The target is a type II toxin-antitoxin system PemK/MazF family toxin from a Gammaproteobacteria bacterium.

Target sequence: MTSSGSRFKPWDVVVVPFPYSDQATDKVRPAVVLSSPRHMQGTGVCYLAMVTSAANPRWPGDVPVSNLRGAGLPAPSVVRPAKIMTLNDSRIVKRLGALPKADQSHVVAAVRVFLAH

Starting nanobody, numbered sequentially along its chain: QVQLVESGGGLVQAGGSLRLSCAASGNISANSAVGWYRQTPGSQRELVATILRYRGSFAGNTNYVDSVKGRFTISGDNAKNTVYLQMSSLKPEDTAVYYCNLQDMFAPEDSDDDYWGQGTQVTVSS

Folding the sequences together gives this model.
Amino acid sequence: MTSSGSRFKPWDVVVVPFPYSDQATDKVRPAVVLSSPRHMQGTGVCYLAMVTSAANPRWPGDVPVSNLRGAGLPAPSVVRPAKIMTLNDSRIVKRLGALPKADQSHVVAAVRVFLAH
Amino acid sequence: QVQLVESGGGLVQAGGSLRLSCAASGNISANSAVGWYRQTPGSQRELVATILRYRGSFAGNTNYVDSVKGRFTISGDNAKNTVYLQMSSLKPEDTAVYYCNLQDMFAPEDSDDDYWGQGTQVTVSS
């Protein structure tokens, strides 16, 4: 039982440690919270889709962030639904902002394409 | 094009204190994660503490490995582009080379966005 409610909401844009290097360290990168508050409160685990520079080569399902200021992102970025991770919510470093609602629906659509059904 | 210079290491008795500094110069991202890591011979580098610079300012978003919580404090000075690690209640197991790391949080994946200093030795005698 957690002593507090969920610290994060679905569609929050956050900064998280991301295991990137085999020898050095996790890299600190932006991501979007996908998991429901009830799931996060019950398990302590967040499901996240990575956020990355729009300058990267495109992956299937990438969703451009349509409002960078509202998302707290300093440069053109995409949400990358093909790159999902899990993380204990205590490891989220900072909330930057929130993904605009129109972008949220595109992310949901992309995730559904990637799931087995 | 970022250079990191650590300083402040040395020999100290158990229970003592040291303050490490990591001075950054060059083309430093306004959105960076700065961390202290430590390494003993024969081991991989271990995270000690991190602090975020966001939109040009240190925001006090910090994280610590459990073994140093309550004893070490990471902080930043925006005007000097410098990050500090205040180490208190030092133990012999804190003996290591301490490295500063700076990462551009919003750089493209697979880009060279990861910078390291040369390290500073901390030795804690019992």

All structures and binding effects here are computed, not measured.

## Round 1: Phe106 and Glu109

What happens when the binder's CDR3 takes Phe106 to Trp and Glu109 to Gln? The pair is predicted to be strongly deleterious. In the starting design, Phe106 rests against target Pro30, Leu73, Pro74 and Leu96, while Glu109 forms salt bridges with target Arg80 and Lys83. The variant has no reliable pose. The larger indole may crowd that hydrophobic patch, but its effect cannot be separated from the lost charge.

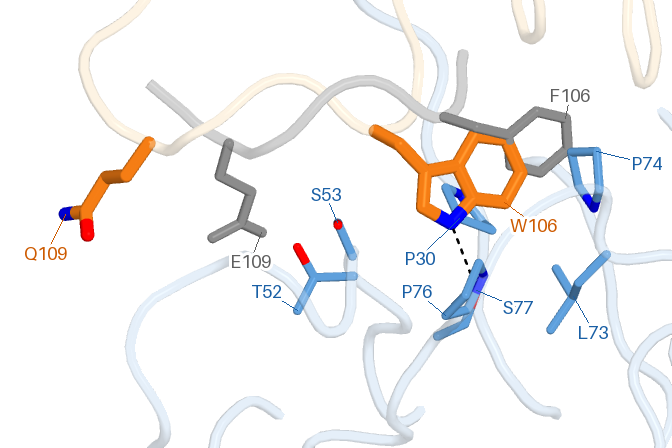
Phe106 to Trp and Glu109 to Gln near target Pro30, Leu73 and Pro74, with old side chains gray, new ones orange and target residues blue. In every panel, a dashed line is a polar contact in that particular model; the text goes by what most predictions agree on, which may be fewer bonds.

## Round 2: Arg53 and Gln103

How does the binder fare with Arg53 to Leu in CDR2 and Gln103 to His in CDR3? The prediction is beneficial, and this becomes the working design. Neither residue at 53 touches the target consistently. His103 gives up glutamine's hydrogen bonds to target Thr25 and Asp26 but keeps the one to the Val28 backbone, and it lies against Lys27 and Val28. Binder Thr50 now also meets Val28, while binder Asp113 loses its salt bridge to target Arg29. Closer packing may outweigh the lost polar contacts, though neither substitution is tested alone.

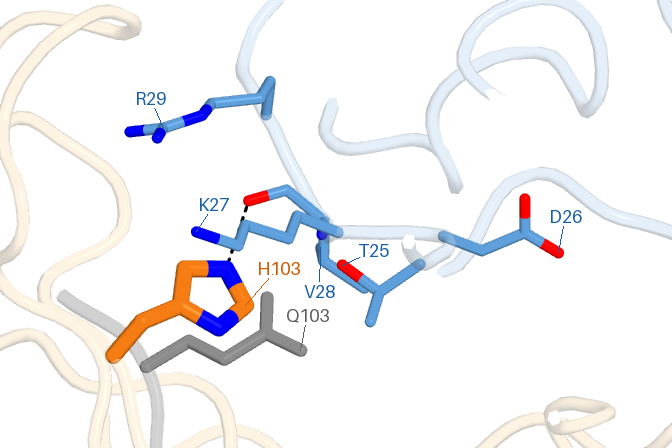
Gln103 to His beside target Thr25 through Arg29.

## Round 3: Leu52, Phe106 and Pro108

What follows from Leu52 to Gly, Phe106 to Tyr and Pro108 to Ile? A strongly deleterious effect is predicted. In the working design, Leu52 of CDR2 covers target Val15, Val93 and Lys94, and Pro108 sits against target Ser53. Glycine removes a hydrophobic side chain, tyrosine brings a hydroxyl to a nonpolar patch, and isoleucine frees a constrained backbone. Any of these could explain the lack of a dependable pose.

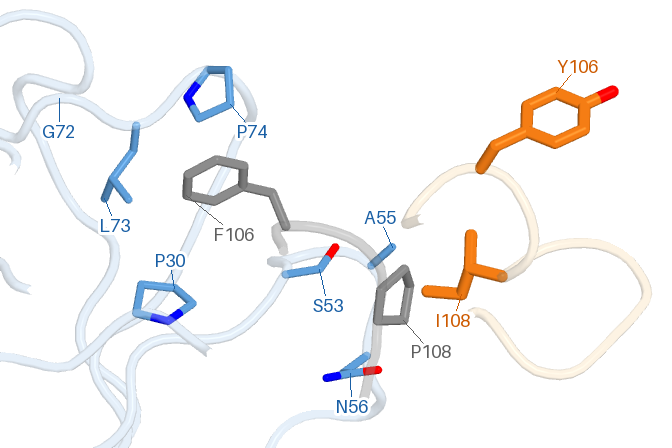
Phe106 to Tyr and Pro108 to Ile, overlaid on the earlier pose near target Pro30, Ser53 and Pro74.

## Round 4: Leu52 and Tyr54

What do Leu52 to Ala and Tyr54 to Phe do in CDR2? Together they are predicted to be highly deleterious. Tyr54 lies on target Lys94 and Leu96 and hydrogen-bonds to the Gly72 backbone. Phenylalanine keeps the ring without the hydroxyl, whereas alanine removes most of leucine's reach toward target Val15 and Val93. That lost packing is a plausible cause, though the variant's placement is too uncertain to confirm it.

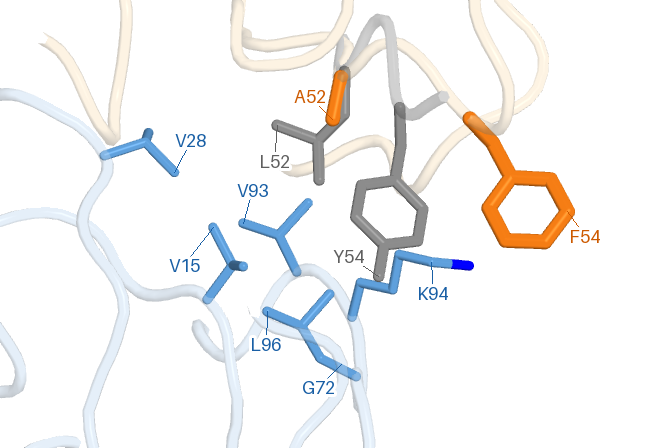
Leu52 to Ala and Tyr54 to Phe, overlaid on the earlier pose near target Val15, Val93 and Lys94.

## Round 5: Asn31 and Ala107

How do Asn31 to Arg in CDR1 and Ala107 to Lys in CDR3 affect binding? They are predicted to be severely deleterious. Asn31 only grazes target Pro74, and Ala107 hydrogen-bonds through its backbone to target Arg29. No credible complex emerges. Long, positive side chains may be unwelcome on a surface already rich in lysine and arginine.

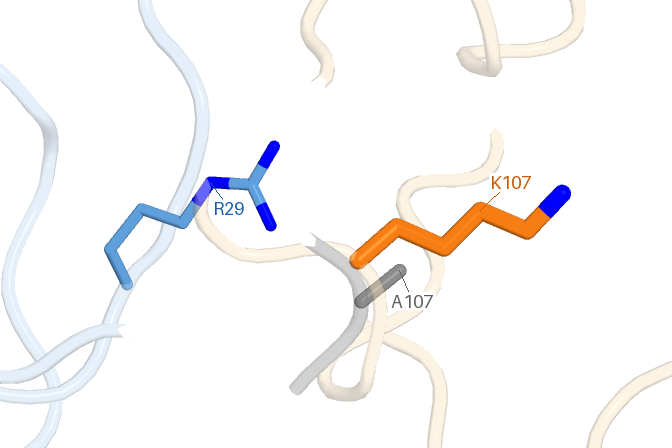
Ala107 to Lys, overlaid on the earlier pose beside target Arg29.

## Round 6: His103 and Pro108

What comes of His103 to Val and Pro108 to Asn? This CDR3 pair is predicted to be deleterious. Valine only brushes target Val28, losing histidine's hydrogen bond there and its packing on Lys27. Asn108 meets target Asn56, whereas proline met Ser53. Valine is probably too short for this site, and losing proline may also loosen the loop.

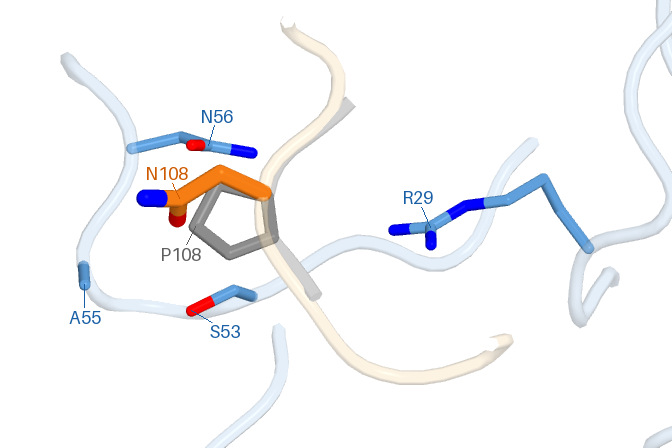
Pro108 to Asn near target Ser53, Ala55 and Asn56.

## Round 7: Ala33, Phe106 and Pro108

What is the effect of Ala33 to Tyr, Phe106 to Met and Pro108 to Tyr? The predicted effect is strongly deleterious. Ala33 in CDR1 fits against target Val28, and Pro108 against target Ser53, so tyrosines may overfill both spots. Methionine stays hydrophobic but lacks the flat ring of Phe106. Without a trustworthy pose, these explanations remain guesses.

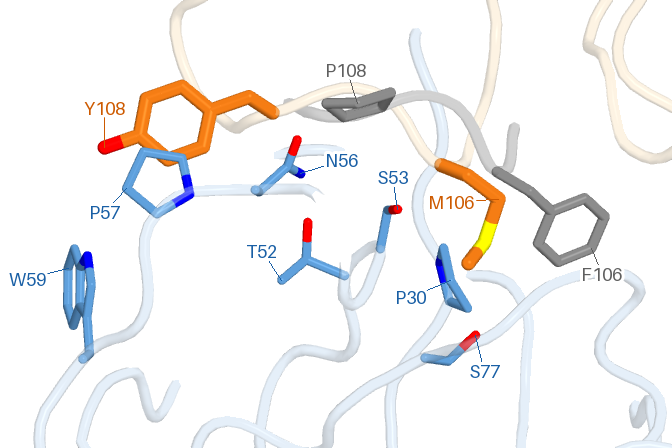
Phe106 to Met and Pro108 to Tyr near target Pro30, Ser53 and Asn56.

## Round 8: Met105, Phe106 and Glu109

Where do Met105 to Phe, Phe106 to Trp and Glu109 to Asp lead? The combination is predicted to be very deleterious. In the working design, Met105 touches target Val15, and Glu109 lies against target Met50 while pairing with Arg80 and Lys83. Aspartate keeps the charge on a shorter arm, and the enlarged neighbors may crowd the center of the interface. As in round 1, a Trp106 variant finds no convincing placement.

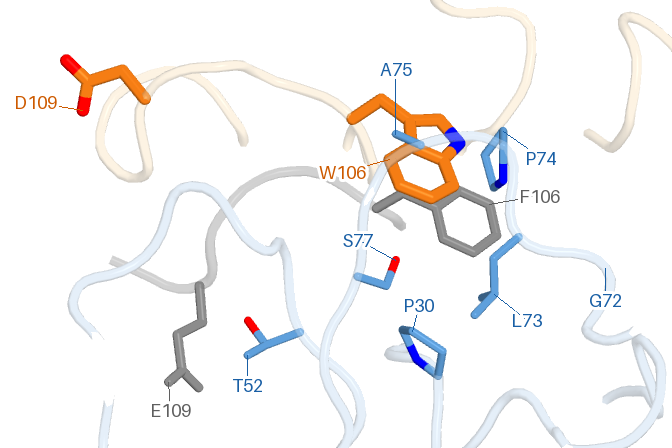
Phe106 to Trp and Glu109 to Asp, overlaid on the earlier pose near target Pro30, Leu73 and Pro74.

## Round 9: Tyr54, Asp104 and Glu109

How does the design respond to Tyr54 to Ile, Asp104 to Ile and Glu109 to Asn? The prediction is sharply deleterious. Isoleucine removes the ring lying on target Lys94 and Leu96. Asp104 holds target Arg29 through a backbone hydrogen bond, which a branched side chain might distort, and asparagine may fall short of target Met50. The pose is unresolved, so the cause stays open.

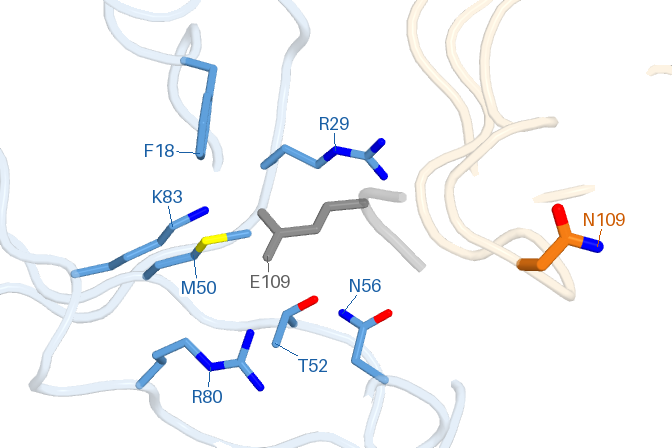
Glu109 to Asn, overlaid on the earlier pose near target Met50, Arg80 and Lys83.

## Round 10: Phe106 and Asp114

What about Phe106 to Gly with Asp114 to Glu? These CDR3 substitutions are predicted to be strongly deleterious. Asp114 forms a salt bridge with target Lys27, which glutamate could in principle retain. Glycine leaves nothing to cover the target's proline and leucine patch, making it the likelier reason that no stable pose is found.

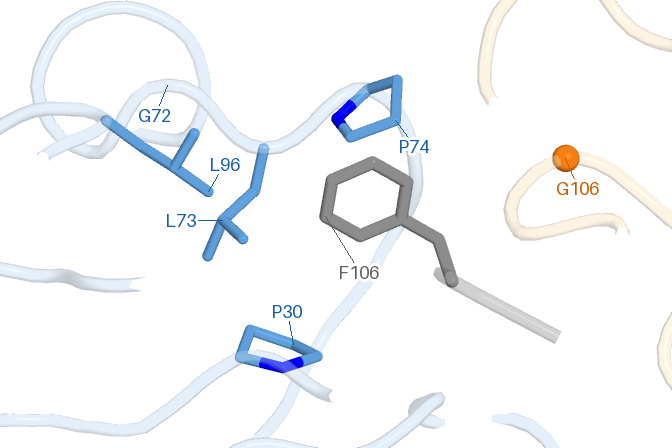
Phe106 to Gly, overlaid on the earlier pose near target Pro30, Leu73, Pro74 and Leu96.

## Round 11: Tyr54 and Glu109

What results from Tyr54 to Asp and Glu109 to Arg? The outcome is predicted to be highly deleterious. Aspartate puts a charge where a ring met target Leu96, and arginine brings positive charge toward target Arg80 and Lys83. The model cannot place this binder with confidence, and lost packing and repulsion may both contribute.

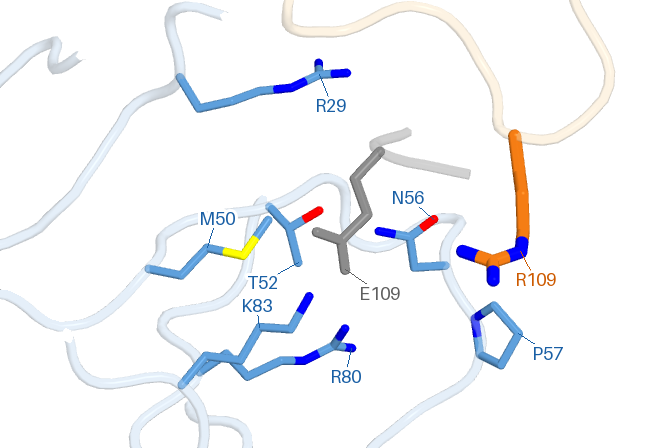
Glu109 to Arg, overlaid on the earlier pose near target Met50, Arg80 and Lys83.

## Round 12: Thr50, Leu52 and Tyr54

How does CDR2 fare with Thr50 to Asn, Leu52 to Gln and Tyr54 to Thr? A severely deleterious result is predicted. The original residues cover target Val28, Val15, Val93, Leu96 and Lys94. Their replacements offer this largely nonpolar surface more polar groups and no aromatic ring, which probably explains the absence of a reliable pose.

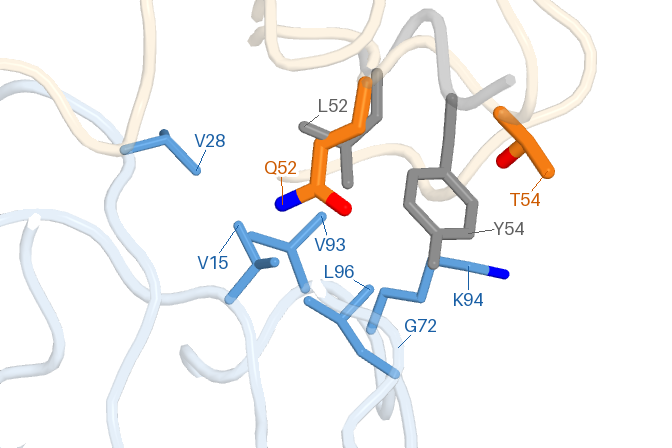
Leu52 to Gln and Tyr54 to Thr, overlaid on the earlier pose near target Val15, Val93 and Leu96.

## Round 13: Tyr54 and Glu109

What do Tyr54 to Phe and Glu109 to Met bring? They are predicted to be beneficial, and both join the working design. Phe54 loses the hydrogen bond to target Gly72 but stays on Lys94 and Leu96. Met109 gives up the salt bridges, packs against target Tyr20 and Met50, and hydrogen-bonds through its backbone to target Asn56. Hydrophobic contact seems able to replace charge pairing here. Since Phe54 is tolerated, suspicion for round 4 falls more heavily on Ala52.

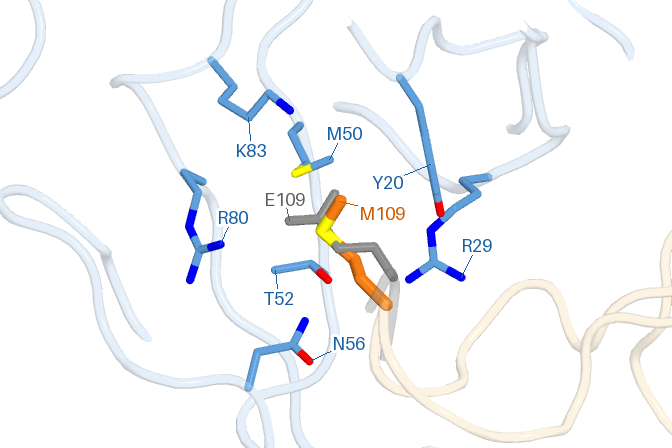
Glu109 to Met near target Tyr20, Met50, Asn56, Arg80 and Lys83.

## Round 14: Thr50, Asn101 and Asp114

What changes with Thr50 to Val, Asn101 to Asp and Asp114 to Thr? The set is predicted to be beneficial and is carried forward. Val50 keeps threonine's contacts with target Val28 and Val93, and a methyl in place of the hydroxyl plausibly suits them better. Position 101 in CDR3 only skims target Lys27, before and after, while Thr114 trades the salt bridge to Lys27 for a hydrogen bond and packing. Elsewhere, binder Asn61 engages target Val93, binder Asp110 reaches target Tyr20, and binder Leu52 leaves target Val15. No single substitution can be credited.

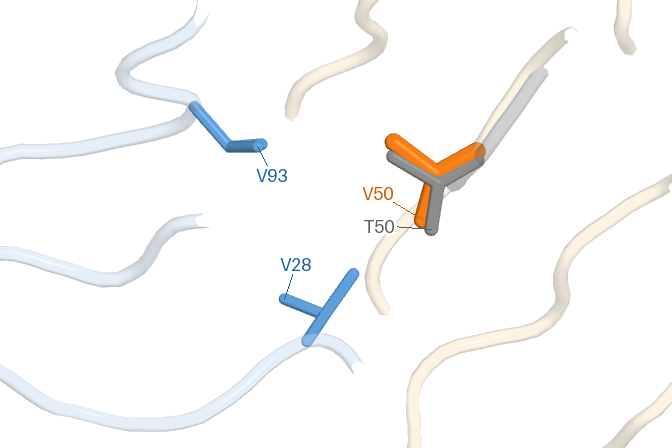
Thr50 to Val beside target Val28 and Val93.

## Round 15: Val50 and Met105

What happens with Val50 to Trp and Met105 to Gln? This pair is predicted to be strongly deleterious. Val50 sits against target Val28 and Val93, where tryptophan may be too bulky. Met105 packs against target Val15 and Val28, a poor setting for a polar amide. The variant lacks a dependable pose, and the working design stands.

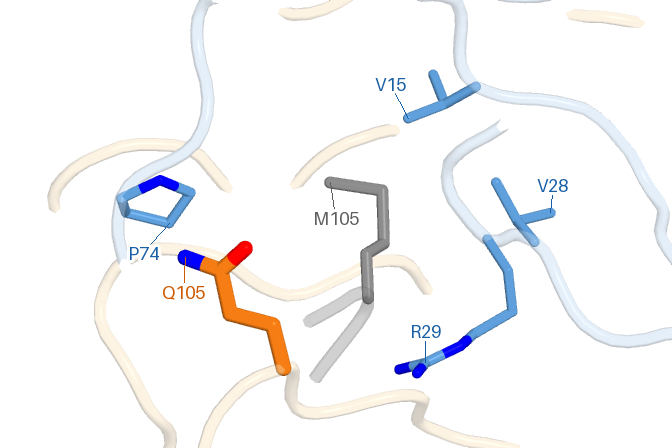
Met105 to Gln, overlaid on the earlier pose near target Val15, Val28 and Arg29.

## What the predictions favor

The best design comes from round 14 and is predicted to be far better than the start, with a confidently modelled interface. It carries Thr50 to Val, Arg53 to Leu, Tyr54 to Phe, Asn101 to Asp, Gln103 to His, Glu109 to Met and Asp114 to Thr.

Final sequence: QVQLVESGGGLVQAGGSLRLSCAASGNISANSAVGWYRQTPGSQRELVAVILLFRGSFAGNTNYVDSVKGRFTISGDNAKNTVYLQMSSLKPEDTAVYYCDLHDMFAPMDSDDTYWGQGTQVTVSS

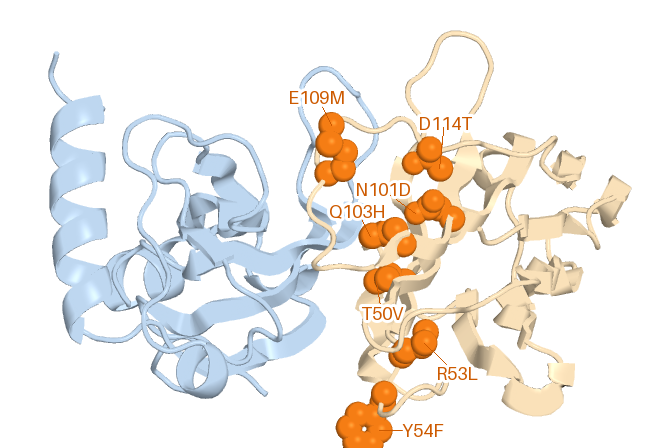
The final complex, with the target pale blue, the binder pale orange and side chains that differ from the start as orange spheres.

The predictions favor a CDR3 that follows target Lys27 to Arg29, with His103 against Lys27 and backbone hydrogen bonds from binder positions 104, 105 and 107 to Arg29. Met105 covers the target's valines, Phe106 its proline and leucine patch, and Pro108 its Ser53. Every variant replacing Phe106 fares much worse, though always alongside other substitutions.

Around target Val28 and Val93, the predictions favor modest nonpolar side chains: binder Ala33, Val50 and Leu52. Framework Tyr37 and Trp116 cover target Thr25, while binder Asn61 and Asn63 hydrogen-bond to the target backbone at Val93 and Ser90. Phe54 and Met109 arrive with a predicted gain, but neither is a steady contact in the final model.

The salt bridges from binder positions 109 and 114 appear dispensable. The predictions argue against stripping or overfilling the hydrophobic contacts, making them polar, or adding positive charge near the target's arginines and lysines.